Designing a nanobody against FlbD

The target is the flagellar protein FlbD from Acidobacteriota: MIELTRLNGSALVVNSDLIKYAEASPDTTLTLVNGEKLVVLESCDEVVARVSAHRARLLADAAKLFPAGSAAAIAFASAMRVLDAEQAQQEPSTGSNIDGVHRRRKADY

The starting nanobody is: QWQLVESGGGLVQAGGSLRLSCTASGFTFPLNAEGWYRQTAGNEREWVALITSGGRADYADSVKGRFTISRDNAKNTVYLQMNSLKPEDTAVYYCTAIRTSAELLRRYRYWGQGTPVTVSS

Structure prediction before any mutation:
Amino acid sequence: MIELTRLNGSALVVNSDLIKYAEASPDTTLTLVNGEKLVVLESCDEVVARVSAHRARLLADAAKLFPAGSAAAIAFASAMRVLDAEQAQQEPSTGSNIDGVHRRRKADY
Amino acid sequence: QWQLVESGGGLVQAGGSLRLSCTASGFTFPLNAEGWYRQTAGNEREWVALITSGGRADYADSVKGRFTISRDNAKNTVYLQMNSLKPEDTAVYYCTAIRTSAELLRRYRYWGQGTPVTVSS
């Protein structure tokens, strides 16, 4: 389940496995596998990012169920270290940012 | 140091009109939508109207046909034209803005201070 935003600003929780496709015209319209259409405030790129992050979180949570020291736990931890290293190379830190006040509000989550 | 500053509230007779304005400043990121909520004493804030960055507007059923939301991008200002006002429209009107963030997977809401509207019968 991912959270998106309706045009009226209200929360919408969608089963991402039921999204057939998303297209901008100019707001993002989701077409569900049953043909139902939903219009959301998130861009198509944001929808993709939320689906990807949901799947990544599921994998991370599943790894917590592995017995400590199991082959599955070791393989998963090794794969995560590789992904973290690649991501760190591609995302430079800025130190200060343009959302200084907003950063305090982000920390409230 | 973002701001949402409302203006145009006041006292008006039933059947009259008001135009509310909300000027956004100090946002260093794009906003996905801007609009208006209203609140009467003892109640939760009620959605009134919202306009997307793409220009699509939507309204609560109670105000459809009477209220019109619009945006002037050059002035970073959103307007709510309120026509055929009823005593039931008496409330504090809050400007709001919505940002969605792929990085934090969150929706952020920003609120103005509110502008009171009183519709006398």
């Amino acid at each position: 389940m991912i959270e998106l935003t309706r045009l009226n600003g209200s929360a919408l929780v969608v089963n991402s496995d039921l999204i057939k496709y998303a297209e901008a015209s100019p707001d993002t319209t989701l077409t569900l596998v049953n043909g139902e259409k939903l219009v959301v405030l998130e861009s198509c790129d944001e929808v993709v990012a939320r689906v990807s992050a949901h799947r990544a979180r599921l994998l991370a949570d599943a790894a917590k169920l592995f017995p400590a020291g199991s082959a599955a736990a070791i393989a998963f931890a090794s794969a995560m270290r590789v992904l973290d290293a690649e991501q760190a190379q591609q995302e430079p830190s800025t130190g200060s940012n343009i959302d200084g006040v907003h950063r305090r509000r982000k920390a409230d989550y | 140091q973002w701001q949402l500053v409302e203006s145009g509230g006041g006292l008006v007779q039933a059947g009259g009109s008001l135009r509310l304005s909300c000027t956004a400043s100090g946002f260093t990121f794009p906003l996905n939508a801007e609009g208006w909520y209203r609140q009467t004493a003892g109640n939760e804030r009620e959605w009134v109207a919202l306009i997307t960055s793409g220009g699509r507007a939507d309204y609560a059923d109670s105000v459809k046909g009477r209220f019109t939301i619009s945006r002037d991008n050059a002035k970073n200002t959103v307007y709510l034209q309120m026509n055929s006002l009823k005593p039931e429209d008496t409330a504090v009107y809050y400007c709001t803005a919505i940002r969605t963030s792929a990085e934090l997977l969150r929706r952020y809401r920003y609120w103005g201070q509110g502008t009171p509207v009183t519709v006398s019968s």

Numbering is sequential along each chain. The site spans FlbD's Thr5 to Gly9 stretch, loops at Asp27 and Leu41, and a helix bearing Glu46, Ala49 and Arg50. Initially CDR1 meets target Leu41, CDR2 faces Asp27, the framework covers Asn8, and CDR3 reaches from Thr5 to the helix. All structures and outcomes are computed, and none is confirmed by experiment. Each candidate is compared with the baseline, the best design so far.

The first candidate, G54N with A102L, is predicted to strengthen binding and becomes the baseline. In CDR2, Gly54 only grazes target Pro26 and Asp27, whereas Asn54 rests against both and hydrogen bonds to the aspartate. In CDR3, the longer Leu102 extends alanine's contact with target Glu46 to Asp45. Either could help, although the pose shifts and binder Leu105 stops packing against target Arg50.

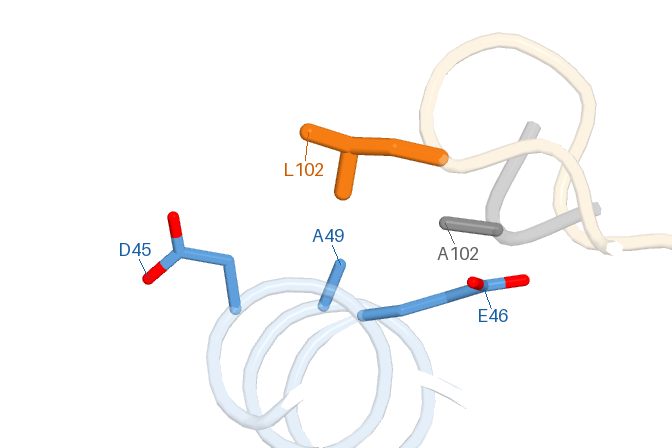
A102L beside target Asp45, Glu46 and Ala49, with the old side chain gray, the new one orange and the target blue. Dashes in these pictures mark polar contacts in a single prediction; some don't hold up in repeat predictions, and the text doesn't count them.

T100H with R106Q is far inferior by the score. Binder Thr100 lies against target Glu42 and hydrogen bonds to Glu46, while Arg106 merely brushes the helix. The variant cannot be placed reliably, and losing the threonine is the likelier cause.

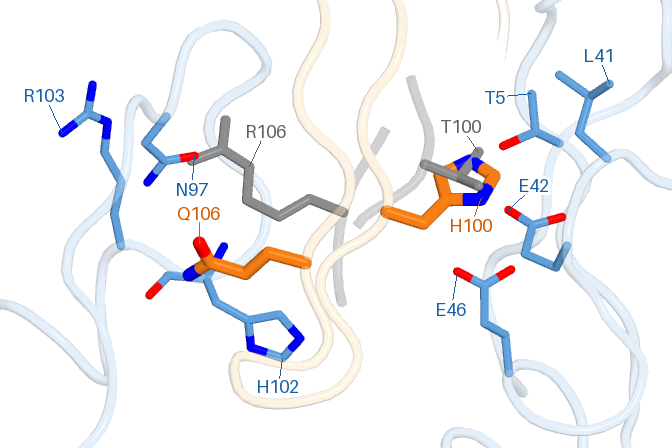
T100H and R106Q, with target Leu41, Glu42 and Glu46.

Pairing S101A with Y108H is predicted to be deleterious. Ala101 keeps the backbone hydrogen bond to target Glu46, but His108 gives up the tyrosine's packing against target His102. The binder also shifts, breaking the bond from its Asn32 to the backbone of target Leu41, so the cost may be partly indirect.

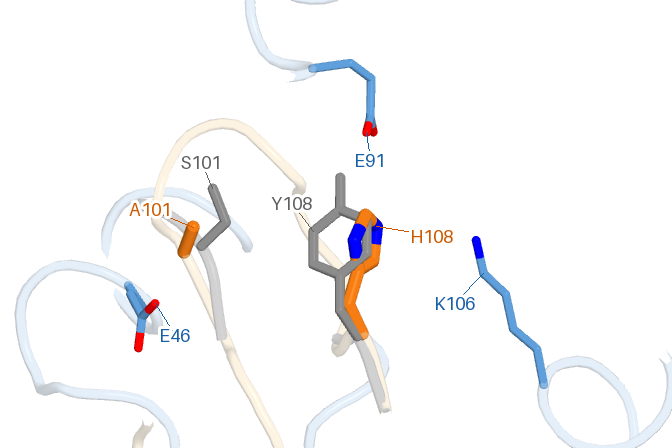
S101A and Y108H, with target Glu46, Glu91 and Lys106.

T52H and R107F together are predicted to weaken binding greatly. Binder Thr52 hydrogen bonds to target Asp27, and binder Arg107 forms a salt bridge with target Glu3 and a hydrogen bond with Thr5. Rigid rings probably cannot reproduce these polar contacts, and no dependable pose emerges.

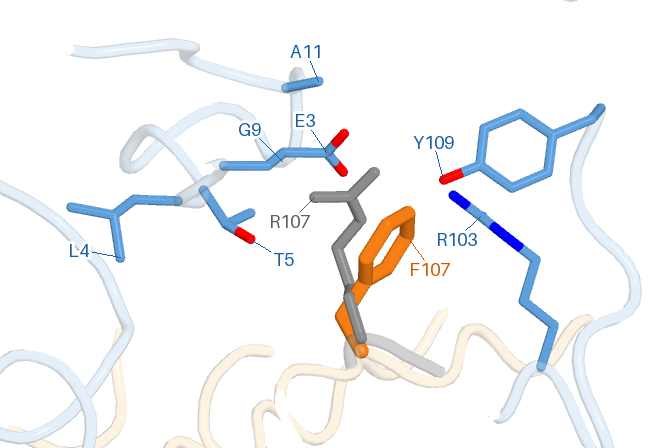
R107F, with target Glu3, Thr5 and Gly9.

R56N with D58N is superior by the score and is carried forward. Binder Arg56 lies against target Leu7 and Val39; Asn56 instead hydrogen bonds to Asp27. Binder Asn58 settles onto target Leu7, which Asp58 hardly reaches, and Thr52 joins it as the pose adjusts. Neutral amides plausibly suit this patch because they can donate to a carboxylate without putting a charge beside leucine.

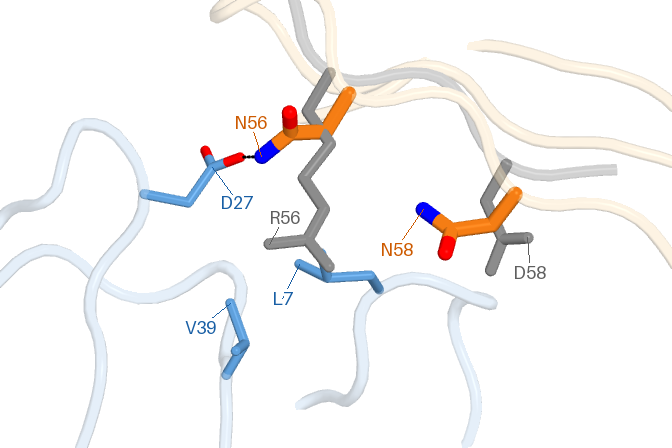
R56N and D58N, with target Leu7, Asp27 and Val39.

The combination of T52V and R109I is predicted to weaken binding. Valine has threonine's shape but no hydroxyl, and it loses target Asp27 and Leu7, keeping only Leu41. Ile109 drops the arginine's hydrogen bond to the backbone of target Gly9. Either missing polar contact could be responsible.

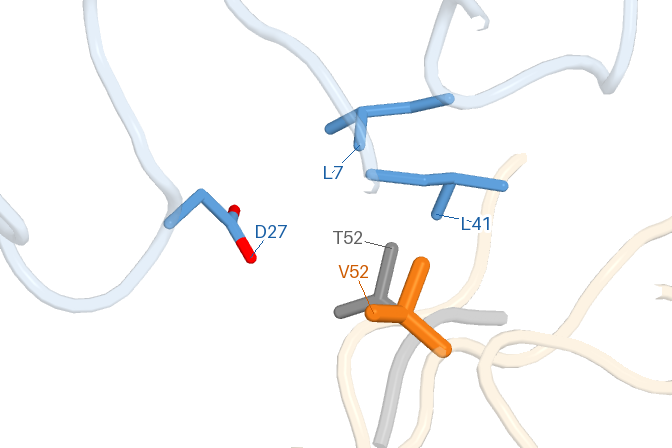
T52V, with target Leu7, Asp27 and Leu41.

R107S with Y110N scores as inferior to the baseline. The short Ser107 hydrogen bonds to target Arg50 but abandons Glu3 and Thr5, while Asn110 loses the tyrosine's contact with target Ala107. The shifted binder gains backbone bonds to the helix, apparently too little compensation, and its Asn32 again releases target Leu41.

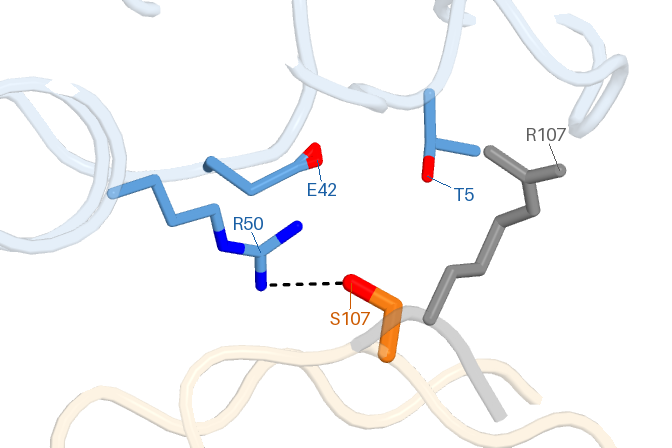
R107S, with target Thr5, Glu42 and Arg50.

A candidate carrying N58M, T100H, E103W and R109Y is predicted to be strongly deleterious. It replaces side chains that engage target Leu7, Glu42, Glu46 and Gly9; only binder Glu103 has no regular partner. Without a trustworthy pose, the damage cannot be traced to one change.

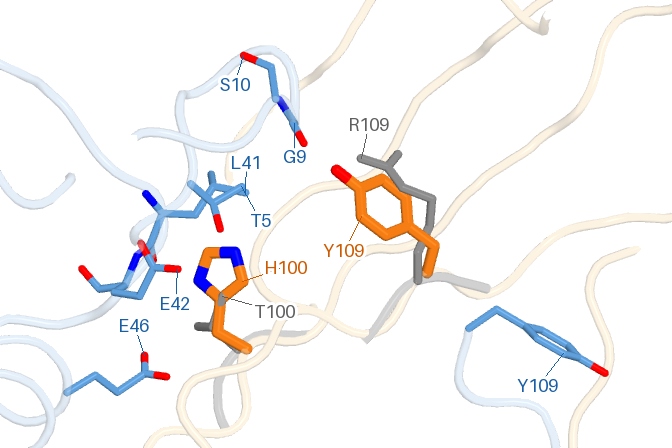
T100H and R109Y, with target Gly9, Glu42 and Glu46.

The set R99H, R107K, Y108F and R109Q is predicted to be beneficial and becomes the baseline. Lys107 stays against target Thr5, trading the arginine's polar bonds to Glu3 and Thr5 for one to the Gly9 backbone, which binder position 109 relinquishes. His99, Phe108 and Gln109 make no persistent contact. Lysine may simply take over at Gly9, but the contacts do not clearly explain the gain.

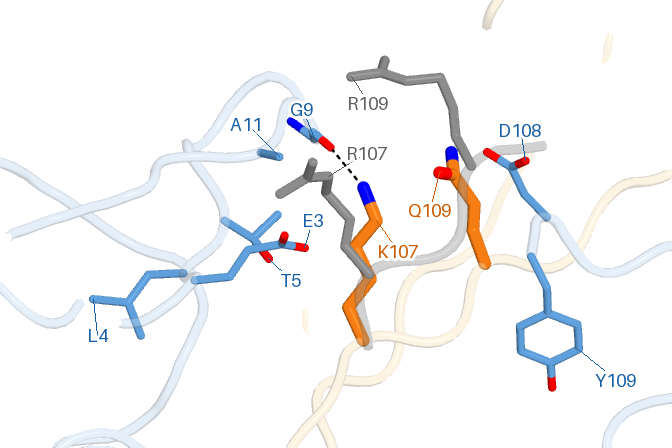
R107K and R109Q, with target Glu3, Thr5 and Gly9.

With N54Y, T100H, L105Q and Y110T, predicted binding weakens sharply, and the binder has no reliable placement. In the baseline, Asn54 holds target Pro26 and Asp27, Thr100 bonds to target Glu46, and Leu105 covers target Ala49 and Arg50; binder Tyr110 is free. Disturbing the loop and helix contacts together is probably too much.

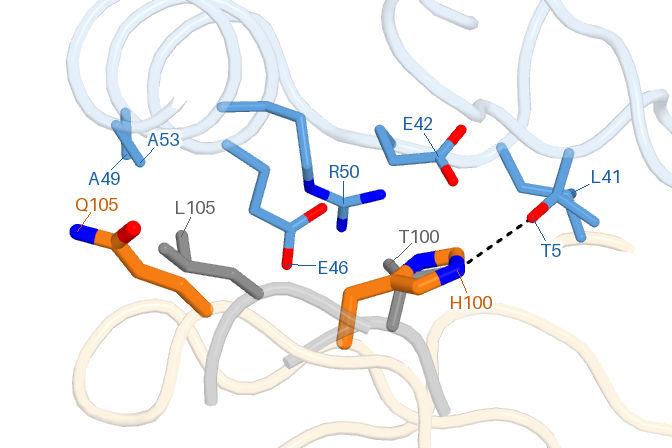
T100H and L105Q, with target Glu46, Ala49 and Arg50.

Restoring two starting residues, F108Y and Q109R, is inferior by the score. Arg109 regains the bond to target Gly9 and adds a backbone bond to target Asp108, which the tyrosine skims. However, binder Ser101 loses its backbone bond to target Glu46, which may matter more than these additions.

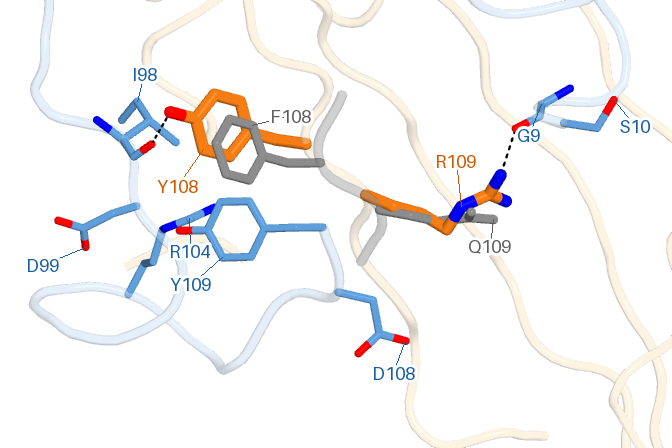
F108Y and Q109R, with target Gly9 and Asp108.

L105P with F108Y is predicted to be deleterious. Tyr108 finds target Arg104 and Arg105 in a shifted pose, but Pro105 loses the leucine's hold on target Ala49 and Arg50. Proline is shorter and constrains the backbone, so it probably fits the helix surface poorly.

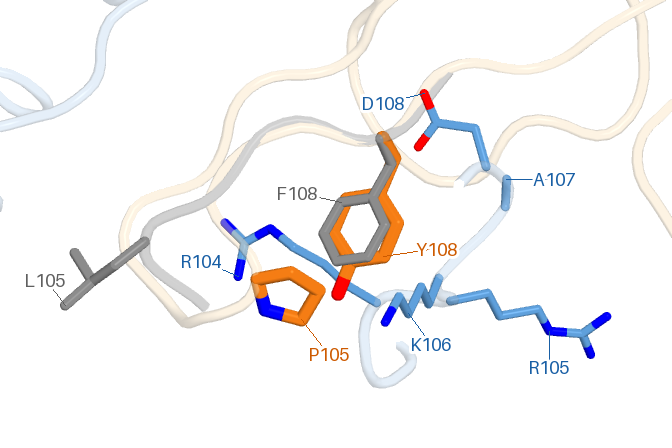
L105P and F108Y, with target Arg104 and Arg105.

The reversions N56R and K107R are predicted to weaken binding. Arg107 makes the same contacts as the lysine, whereas Arg56 exchanges the hydrogen bond to target Asp27 for packing against Leu7. That points toward position 56, though the pose also moves and binder Thr52 and Leu105 each lose some packing.

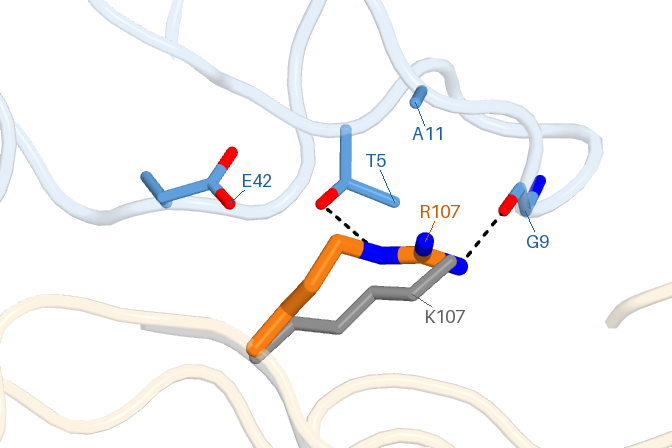
K107R, with target Thr5 and Gly9.

S101D, E103L, L105F and R106W give a candidate far inferior by the score. No convincing pose results, so any reason is tentative: Asp101 would bring negative charge near target Glu46, and Phe105 may be too bulky for the leucine's place against target Ala49 and Arg50. The other replaced residues have little or no contact.

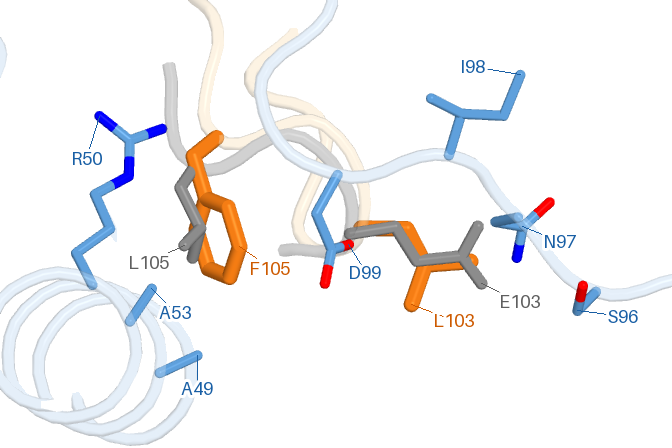
E103L and L105F, with target Ala49, Arg50 and Ala53.

Combining T100W, L102H, R106E and F108Q is predicted to be severely deleterious. Binder Thr100 and Leu102 both contact target Glu46, and bulky rings may crowd that spot, while Glu106 adds acid near an already acidic surface. The binder cannot be positioned with confidence.

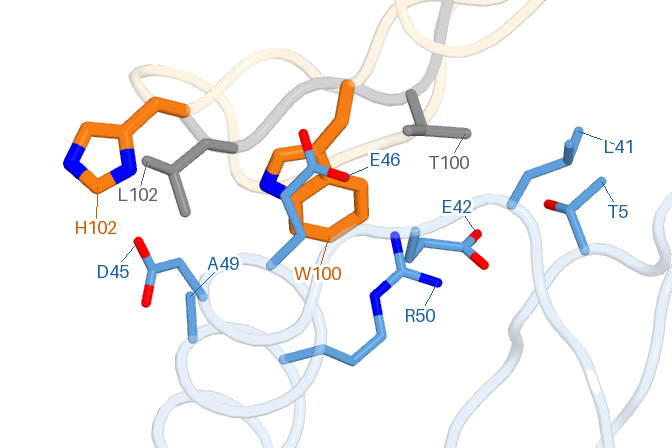
T100W and L102H, with target Glu42, Asp45 and Glu46.

N58V with S101V is predicted to weaken binding greatly. Val58 still touches target Leu7 and adds Asn8, and Val101 keeps the backbone bond to target Glu46. The pose shifts, but these contacts do not account for so large a loss.

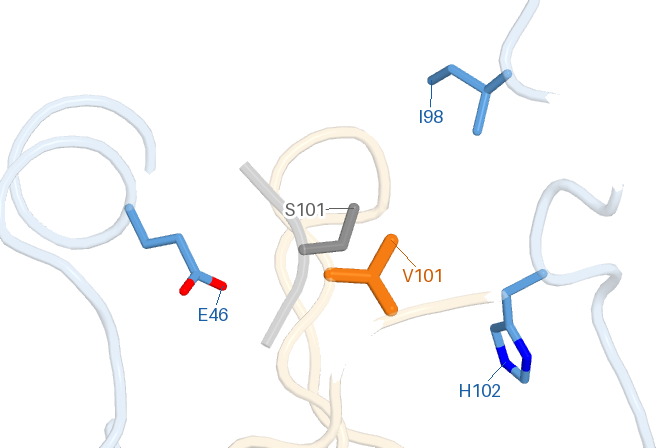
S101V, with target Glu46, Ile98 and His102.

The best design is therefore the ninth candidate, which carries G54N, R56N, D58N, R99H, A102L, R107K, Y108F and R109Q. It is far superior to the start by the score, and its interface is predicted with moderate confidence.

Its sequence is: QWQLVESGGGLVQAGGSLRLSCTASGFTFPLNAEGWYRQTAGNEREWVALITSNGNANYADSVKGRFTISRDNAKNTVYLQMNSLKPEDTAVYYCTAIHTSLELLRKFQYWGQGTPVTVSS

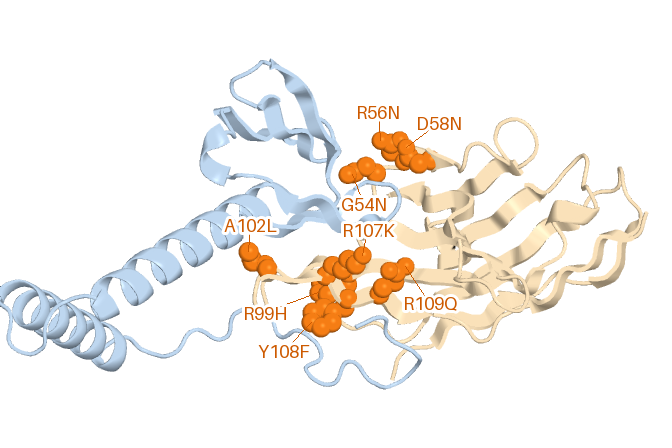
The final complex, with the target pale blue, the binder pale orange and the changed side chains as orange spheres.

Against FlbD, the predictions favor compact, neutral hydrogen bond donors in CDR2: Thr52, Asn54 and Asn56 around target Asp27, with Asn58 against target Leu7. In CDR3 they favor small hydroxyl residues, Thr100 and Ser101, at target Glu46, leucines at 102 and 105 along the helix, and a long basic side chain at 107 reaching target Thr5 and Gly9. Binder Asn32, Ala33 and Ile98 hold target Leu41, and binder Tyr37, Trp47 and Leu50 surround target Asn8, though none of these is varied.

Because the changes come in groups, individual preferences remain inferences. The predictions argue against rings at binder positions 52 and 100, removing the hydroxyl at 52, replacing Ser101 or Leu105, and trading helix contacts for contacts with the target's C-terminal tail.